The target is a DUF676 domain-containing protein from Serendipita indica.

Target sequence: MSKPEIKDYGFKELFPGKEPVVDVVAIHGLDGHRENTWTDGGILWLRHFLPLSLPRARVLTYGYDADTQHETCVSTQNIHRHAQKLAQSLSMNRKDDPRRPIIFIAHDLGGIILKKVYQMNDNSTRC

Starting nanobody, numbered sequentially along the chain: EVQLVESGGGLVQAGGSLGLSCSASGLTISYRAMGWYRQAPGKQREFVARISYRGNTYYADTVKGRFTISRDNAKNTVYLQMNSLKPEDTAVYYCSSRGGFFGTYWGQGTLVTVSS

Predicted starting complex, target first:
Amino acid sequence: MSKPEIKDYGFKELFPGKEPVVDVVAIHGLDGHRENTWTDGGILWLRHFLPLSLPRARVLTYGYDADTQHETCVSTQNIHRHAQKLAQSLSMNRKDDPRRPIIFIAHDLGGIILKKVYQMNDNSTRC
Amino acid sequence: EVQLVESGGGLVQAGGSLGLSCSASGLTISYRAMGWYRQAPGKQREFVARISYRGNTYYADTVKGRFTISRDNAKNTVYLQMNSLKPEDTAVYYCSSRGGFFGTYWGQGTLVTVSS
Repeated sequence: MSKPEIKDYGFKELFPGKEPVVDVVAIHGLDGHRENTWTDGGILWLRHFLPLSLPRARVLTYGYDADTQHETCVSTQNIHRHAQKLAQSLSMNRKDDPRRPIIFIAHDLGGIILKKVYQMNDNSTRC
Repeated sequence: EVQLVESGGGLVQAGGSLGLSCSASGLTISYRAMGWYRQAPGKQREFVARISYRGNTYYADTVKGRFTISRDNAKNTVYLQMNSLKPEDTAVYYCSSRGGFFGTYWGQGTLVTVSS
């Protein structure tokens, strides 16, 4: 049976946390993947190591199309679009506990997208 | 242990072709961006080509139209087909794997010499 087409975008919960008091949200960078960016030596550390140190953290990773097909340019419009989608998806994901603190782990382009989310800061989201 | 091992380097005449391969072990390339860089004597390492895990490709302007990067995830291998070679292409060619949080993996390199 051939593997179905896998959608690697959006949030994936890697660890629900034990009575969670914080969300850890990982945002990959350019050429990244919501799981593989955080994998070293075959071990996805966000899933296998982080919960040992932070058992009360809910651990999420976020995927988006970070393949730009060009060597030199990240479009302002693409950053804006990714930031809007991240903000909307984060709000939806956290709807049951919108005031839980968030720790972001951002890599490369993921950090730029996150900064754009803060710059777009409207009254709908608190980080 | 992650290893990237390049092969296929050698001596070739200008105008000729050469195929490089990069075998990965300790790392499954299926969700990795893979790339080729090169370093000529006395120069800084420069970008040659990159292929995303989804199969989209980038090339340096100096090689566009002459070089082709490809991947075979089943063989855990990345290729660089080099056509219409010029003496300026003489360099050690390095395979790389990027997109990871903890850094980029590099191979030891394979020498390509293009004679005039």

All structures and outcomes here are predicted by a model, and none has been measured.

## Variant 1: Tyr31Lys/Ser52Leu

What does Tyr31Lys/Ser52Leu, in the binder's CDR1 and CDR2, do?

Prediction: It is expected to enhance affinity and becomes the parent sequence. Lys31 keeps tyrosine's contact with target Asn36 but loses His33. Leu52 trades a hydrogen bond to target Asp67 for packing against both Asp31 and Asp67. Meanwhile, binder Arg32 gains a salt bridge to target Asp40 and hydrogen bonds to the Asn36 and Thr39 backbone, while binder Tyr105 loses its bond to Asp40. Either mutation could drive the gain.

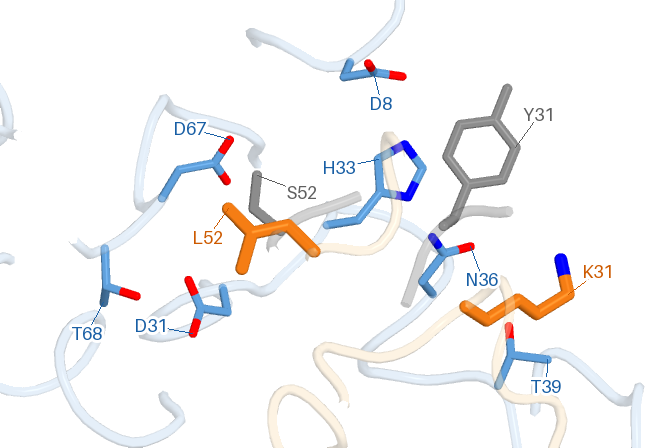
Tyr31Lys/Ser52Leu near target Asp31, Asn36 and Asp67, with old side chains gray, new ones orange and target residues blue. Only one of the repeated predictions is pictured each time, with dashes for its possible hydrogen bonds; only those that persist from model to model count as bonds in the text.

## Variant 2: Arg50Tyr/Gly99Trp

How does Arg50Tyr/Gly99Trp, spanning CDR2 and CDR3, fare?

Prediction: Affinity is expected to fall sharply. In the parent sequence, Arg50 hydrogen-bonds to target Thr68, and the Gly99 backbone to target Thr37. The variant has no reliable docked structure, so the cause is uncertain, though tryptophan may not fit where glycine approaches so closely.

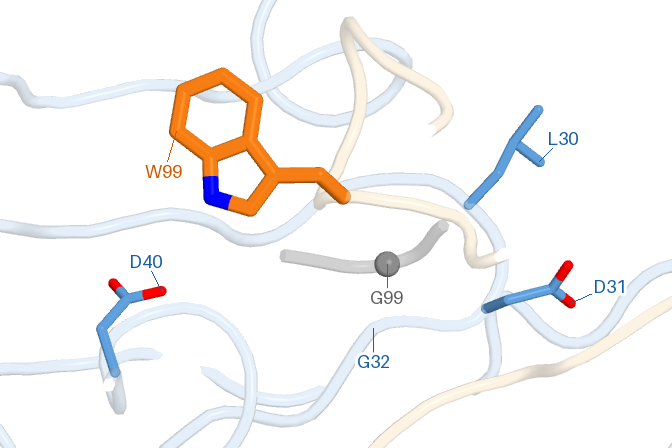
Gly99Trp laid onto the parent sequence's pose, near target Leu30, Asp31 and Gly32.

## Variant 3: Arg54Lys/Phe101Asn

What follows from Arg54Lys in CDR2 with Phe101Asn in CDR3?

Prediction: A large loss of affinity is expected, and the model cannot settle on a binding mode. Lysine retains the charge Arg54 uses to pair with target Asp8. Small, polar asparagine is the likelier problem, since it replaces a ring nestled among target Thr37, Trp38, Trp45, Ile105 and His107.

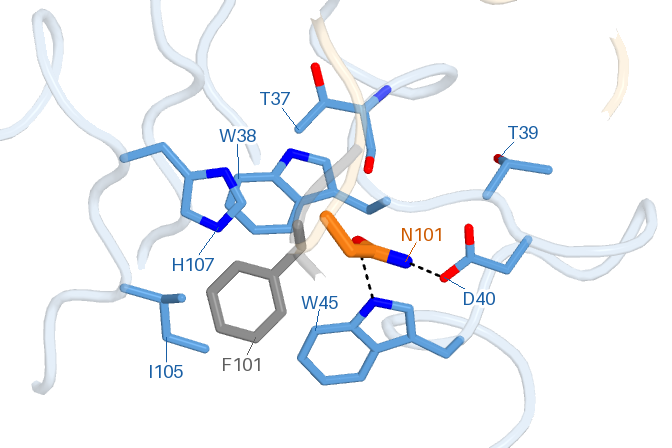
Phe101Asn with target Thr37, Trp38, Trp45, Ile105 and His107.

## Variant 4: Tyr53Asp/Arg54Ala

What happens with the CDR2 pair Tyr53Asp/Arg54Ala?

Prediction: This is expected to reduce affinity greatly, leaving the binder's placement uncertain. The mutations remove the ring lying against target His33 and the salt bridge partner of target Asp8. They also make the loop more negative, which may be unwelcome beside an acidic surface.

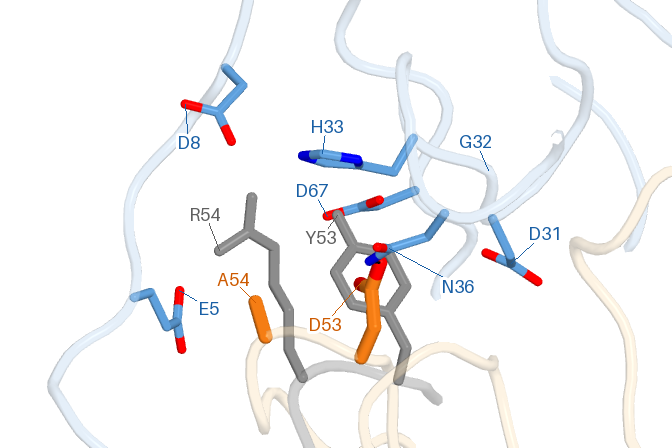
Tyr53Asp/Arg54Ala near target Asp8, His33 and Asp67.

## Variant 5: Tyr53Asp/Tyr58Asn

And if both these CDR2 tyrosines change, in Tyr53Asp/Tyr58Asn?

Prediction: Weaker binding is expected. Asp53 exchanges packing on target His33 for a hydrogen bond to Asn36. Asn58 still touches target Gln69 and adds a bond to the Thr68 backbone. The new polar contacts apparently do not repay the loss of the larger side chains.

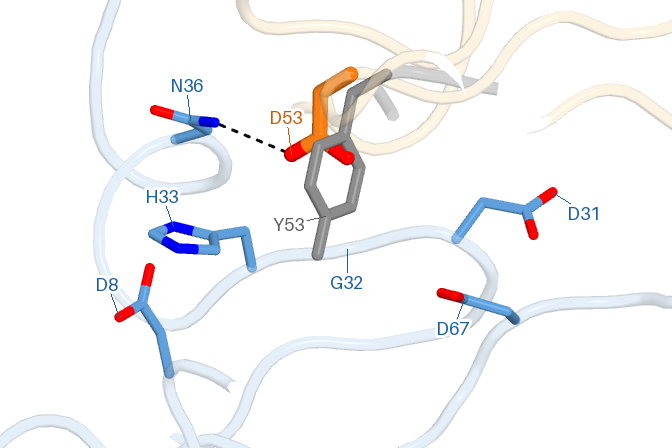
Tyr53Asp near target His33 and Asn36.

## Variant 6: Arg50Tyr/Tyr59Asn

How does CDR2 respond to Arg50Tyr/Tyr59Asn?

Prediction: The pair is expected to reduce affinity severely, and no dependable complex emerges. Tyr59 has no lasting target contact, whereas Arg50 bonds to target Thr68. Both variants carrying Arg50Tyr fare badly, which points to the arginine without isolating it.

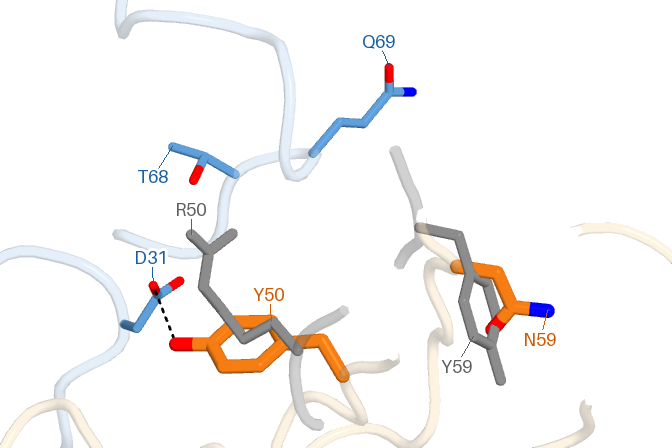
Arg50Tyr/Tyr59Asn with target Asp31, Thr68 and Gln69.

## Variant 7: Arg54His

What does Arg54His do on its own in CDR2?

Prediction: It is expected to enhance affinity and joins the parent sequence. The salt bridge to target Asp8 gives way to a hydrogen bond with Asp67. A compact ring may suit this spot better than a long, flexible side chain, and the Asp8 bridge appears dispensable.

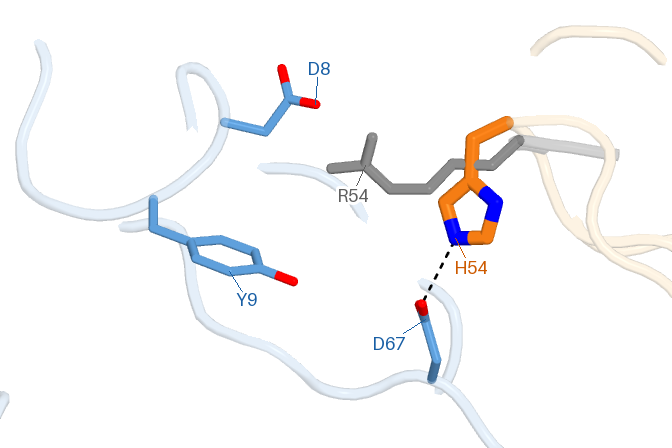
Arg54His with target Asp8, Tyr9 and Asp67.

## Variant 8: Lys31Arg/Gly100Ser

What comes of Lys31Arg in CDR1 with Gly100Ser in CDR3?

Prediction: Tighter binding is expected, and both mutations carry forward. Arg31 keeps lysine's packing on target Asn36 and Thr39 and adds a hydrogen bond to Asn36, a plausible source of the gain. Ser100 preserves the backbone bond to target His107. Binder Phe102 picks up target Trp38 and Thr39, although binder Phe101 loses target Trp45 and binder Arg32 loses its salt bridge.

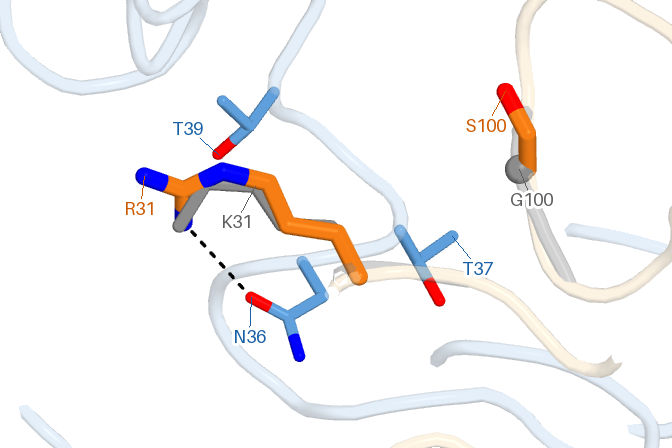
Lys31Arg/Gly100Ser with target Asn36, Thr37 and Thr39.

## Variant 9: Asn56Arg/Arg98Val

What is the effect of Asn56Arg/Arg98Val, in CDR2 and CDR3?

Prediction: Expected affinity drops steeply. Asn56 only grazes target Lys3, and Arg56 finds no stable partner. Val98 loses both the salt bridge to target Asp31 and the hydrogen bond to Thr68. A positive charge added elsewhere seems unable to replace one aimed at Asp31.

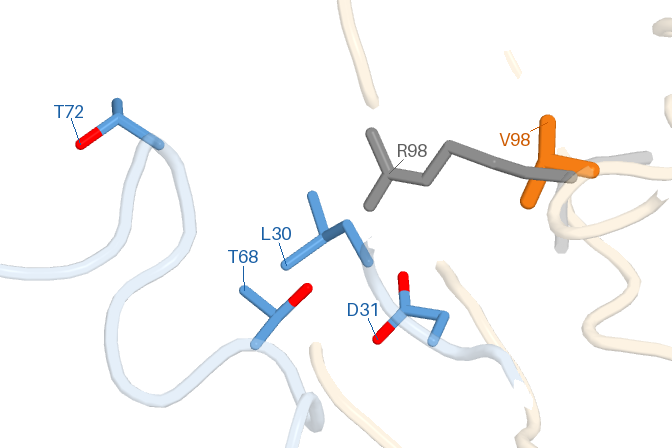
Arg98Val with target Leu30, Asp31 and Thr68.

## Variant 10: Arg31Asn/Phe101Ile

Where does Arg31Asn/Phe101Ile leave CDR1 and CDR3?

Prediction: The variant is expected to bind much more weakly. Asn31 still touches target Asn36, but loses the hydrogen bond and the Thr39 contact. Ile101 keeps its backbone bond to target Thr37 and its contacts with Trp38 and His107, yet no longer packs against Thr37. Both replacements are shorter and may fill their sites less well.

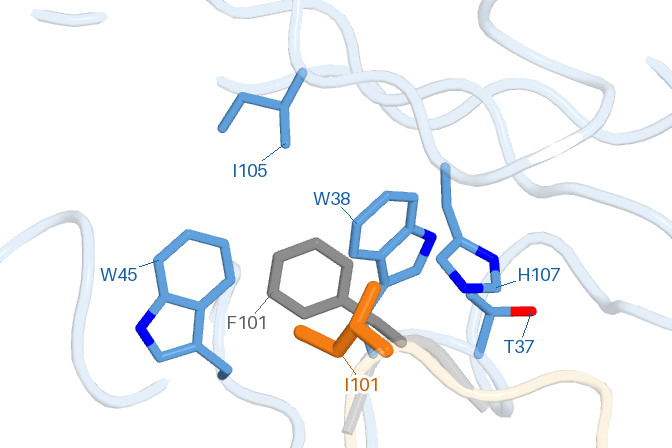
Phe101Ile with target Thr37, Trp38 and His107.

## Variant 11: Arg98Leu/Gly99Glu

How does CDR3 take Arg98Leu/Gly99Glu?

Prediction: It is expected to reduce affinity substantially, with no trustworthy binding mode. Leucine cannot reproduce Arg98's bonds to target Asp31 and Thr68. Glutamate adds bulk and negative charge where the Gly99 backbone meets target Thr37, so either change could be costly.

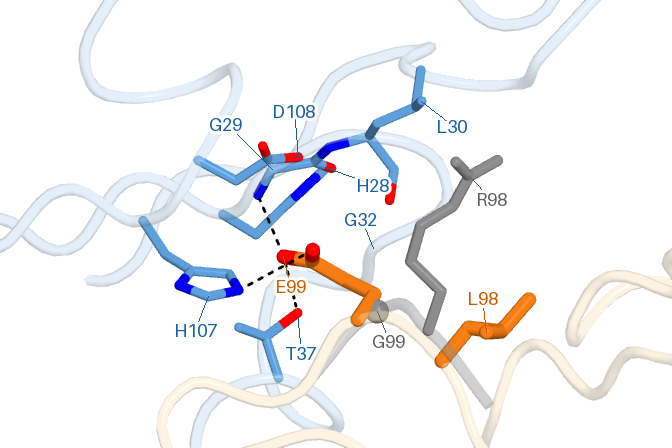
Arg98Leu/Gly99Glu near target Leu30, Thr37 and Asp108.

## Variant 12: Gly99Pro/Phe101Tyr

What about Gly99Pro/Phe101Tyr in the same loop?

Prediction: Much lower affinity is expected, and the docking is unresolved. Both original residues bond to target Thr37 through their backbones. Proline restricts the loop and lacks a backbone NH, while tyrosine brings a hydroxyl to the site by target Trp38 and His107. Their effects cannot be separated.

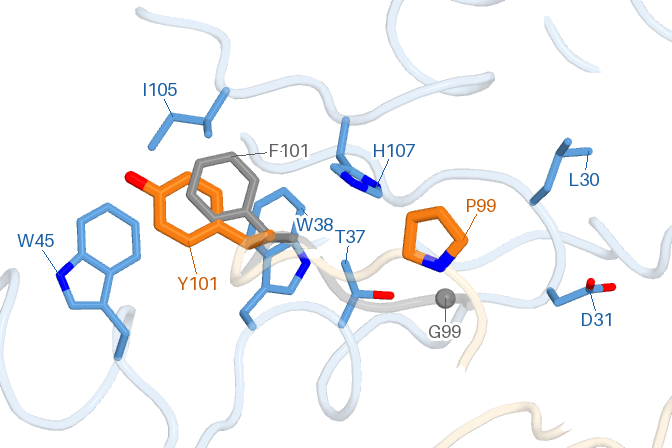
Gly99Pro/Phe101Tyr near target Thr37, Trp38 and His107.

## Variant 13: Leu52Phe/His54Arg

What does Leu52Phe/His54Arg bring to CDR2?

Prediction: A major reduction in affinity is expected. Phe52 packs on target Asp67 and Thr68, leaving Asp31. Arg54 contacts target Tyr9 and forms salt bridges with Asp65 and Asp67. However, the binder shifts, and its Arg31 side chain and Arg98 lose their bonds to target Asn36 and Thr68, respectively. Local gains may come at the expense of overall fit.

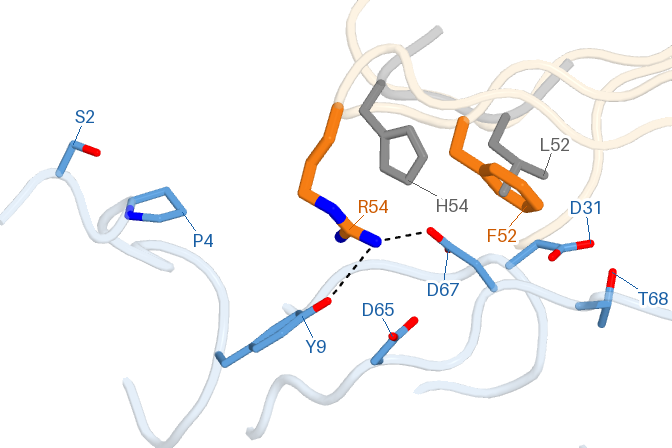
Leu52Phe/His54Arg with target Tyr9, Asp31, Asp65, Asp67 and Thr68.

## Variant 14: Phe102Val

What does the single CDR3 mutation Phe102Val do?

Prediction: It is expected to reduce affinity. Phe102 lies across target Trp38, Thr39, Asp40 and Trp45, whereas valine holds none of these contacts. Binder Phe101 regains target Trp45, apparently without making up the difference. Reach seems to matter here, beyond hydrophobicity alone.

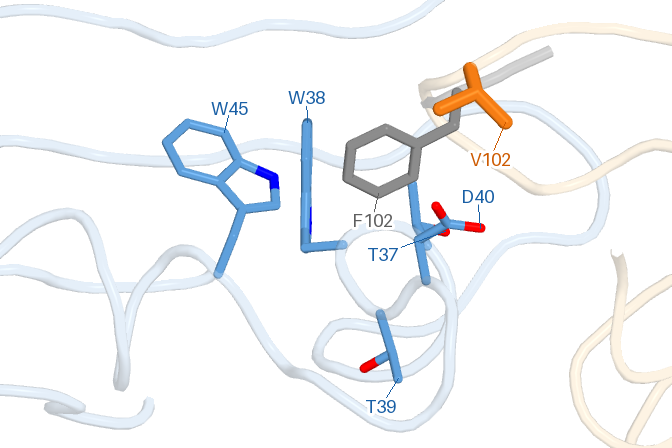
Phe102Val with target Trp38, Thr39, Asp40 and Trp45.

## Variant 15: Arg31Thr/Gly99Asn

How does Arg31Thr/Gly99Asn, in CDR1 and CDR3, compare?

Prediction: Far weaker binding is expected. Thr31 retains only packing on target Asn36. Asn99 bonds to the target's Thr37 backbone, but binder Phe101 loses its own bond and packing there. Binder Ser100 gains contacts with target Gly29 and Asp108, suggesting that a side chain at 99 pushes the loop out of place.

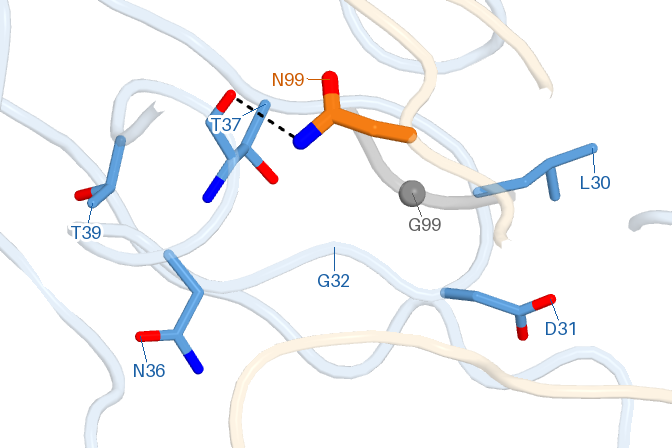
Gly99Asn near target Asp31, Asn36 and Thr37.

## Variant 16: Arg32Phe/Tyr58Met

What results from Arg32Phe in CDR1 with Tyr58Met in CDR2?

Prediction: The pair is expected to enhance affinity and is kept. Phe32 gives up hydrogen bonds to the target's Asn36 and Thr39 backbone and packs on Asn36 instead. Met58 touches target Thr68, Gln69 and His70, where tyrosine met only Gln69. Binder Arg31 adds a backbone bond to target Asn36, while binder Arg98 loses its bond to target Thr68. Broader packing may outweigh the lost bonds, though neither mutation is tested alone.

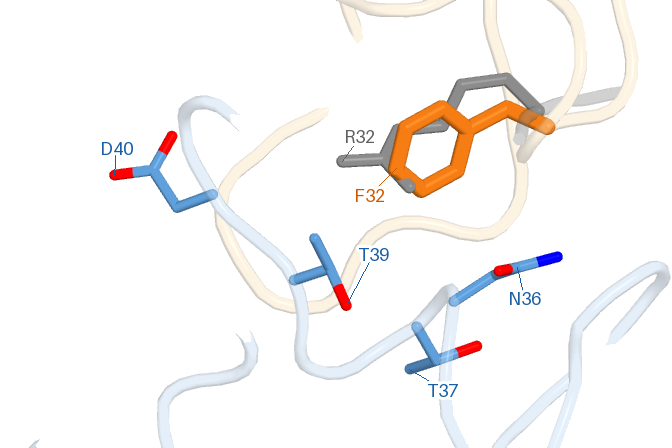
Arg32Phe with target Asn36, Thr39 and Asp40.

## What the target wants

Variant 16 is the best design overall, with a confidently modelled interface and much higher predicted affinity than the start. It carries Tyr31Arg/Arg32Phe/Ser52Leu/Arg54His/Tyr58Met/Gly100Ser.

Final sequence: EVQLVESGGGLVQAGGSLGLSCSASGLTISRFAMGWYRQAPGKQREFVARILYHGNTMYADTVKGRFTISRDNAKNTVYLQMNSLKPEDTAVYYCSSRGSFFGTYWGQGTLVTVSS

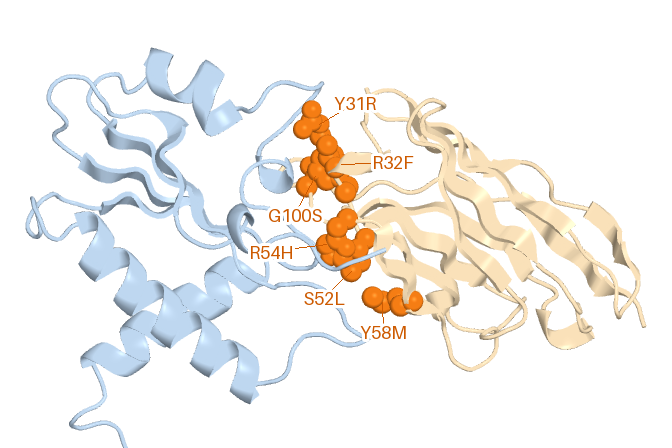
The final complex, with the target pale blue, the binder pale orange and side chains that differ from the start as orange spheres.

The predictions favor a CDR3 with glycine at 99, backbone bonds to target Thr37 and His107, and phenylalanines at 101 and 102 covering the patch around target Trp38, Trp45 and Ile105. They also favor binder Arg50 and Arg98, which both pair with target Asp31 in the final design.

Around that core, the preferred binder residues are Arg31 and Phe32 against target Asn36, Leu52 and His54 against target Asp67, Tyr53 on target His33, and flexible Met58 along target Thr68 to His70.

The predictions argue against replacing Gly99 or either core arginine, shrinking the CDR3 phenylalanines, shortening Arg31 or making CDR2 more acidic. Apart from Phe102Val, that evidence comes from paired mutations, so individual blame is inferred. Extra hydrogen bonds and salt bridges are no guarantee of better predicted affinity, especially when they come with lost packing or a shifted pose.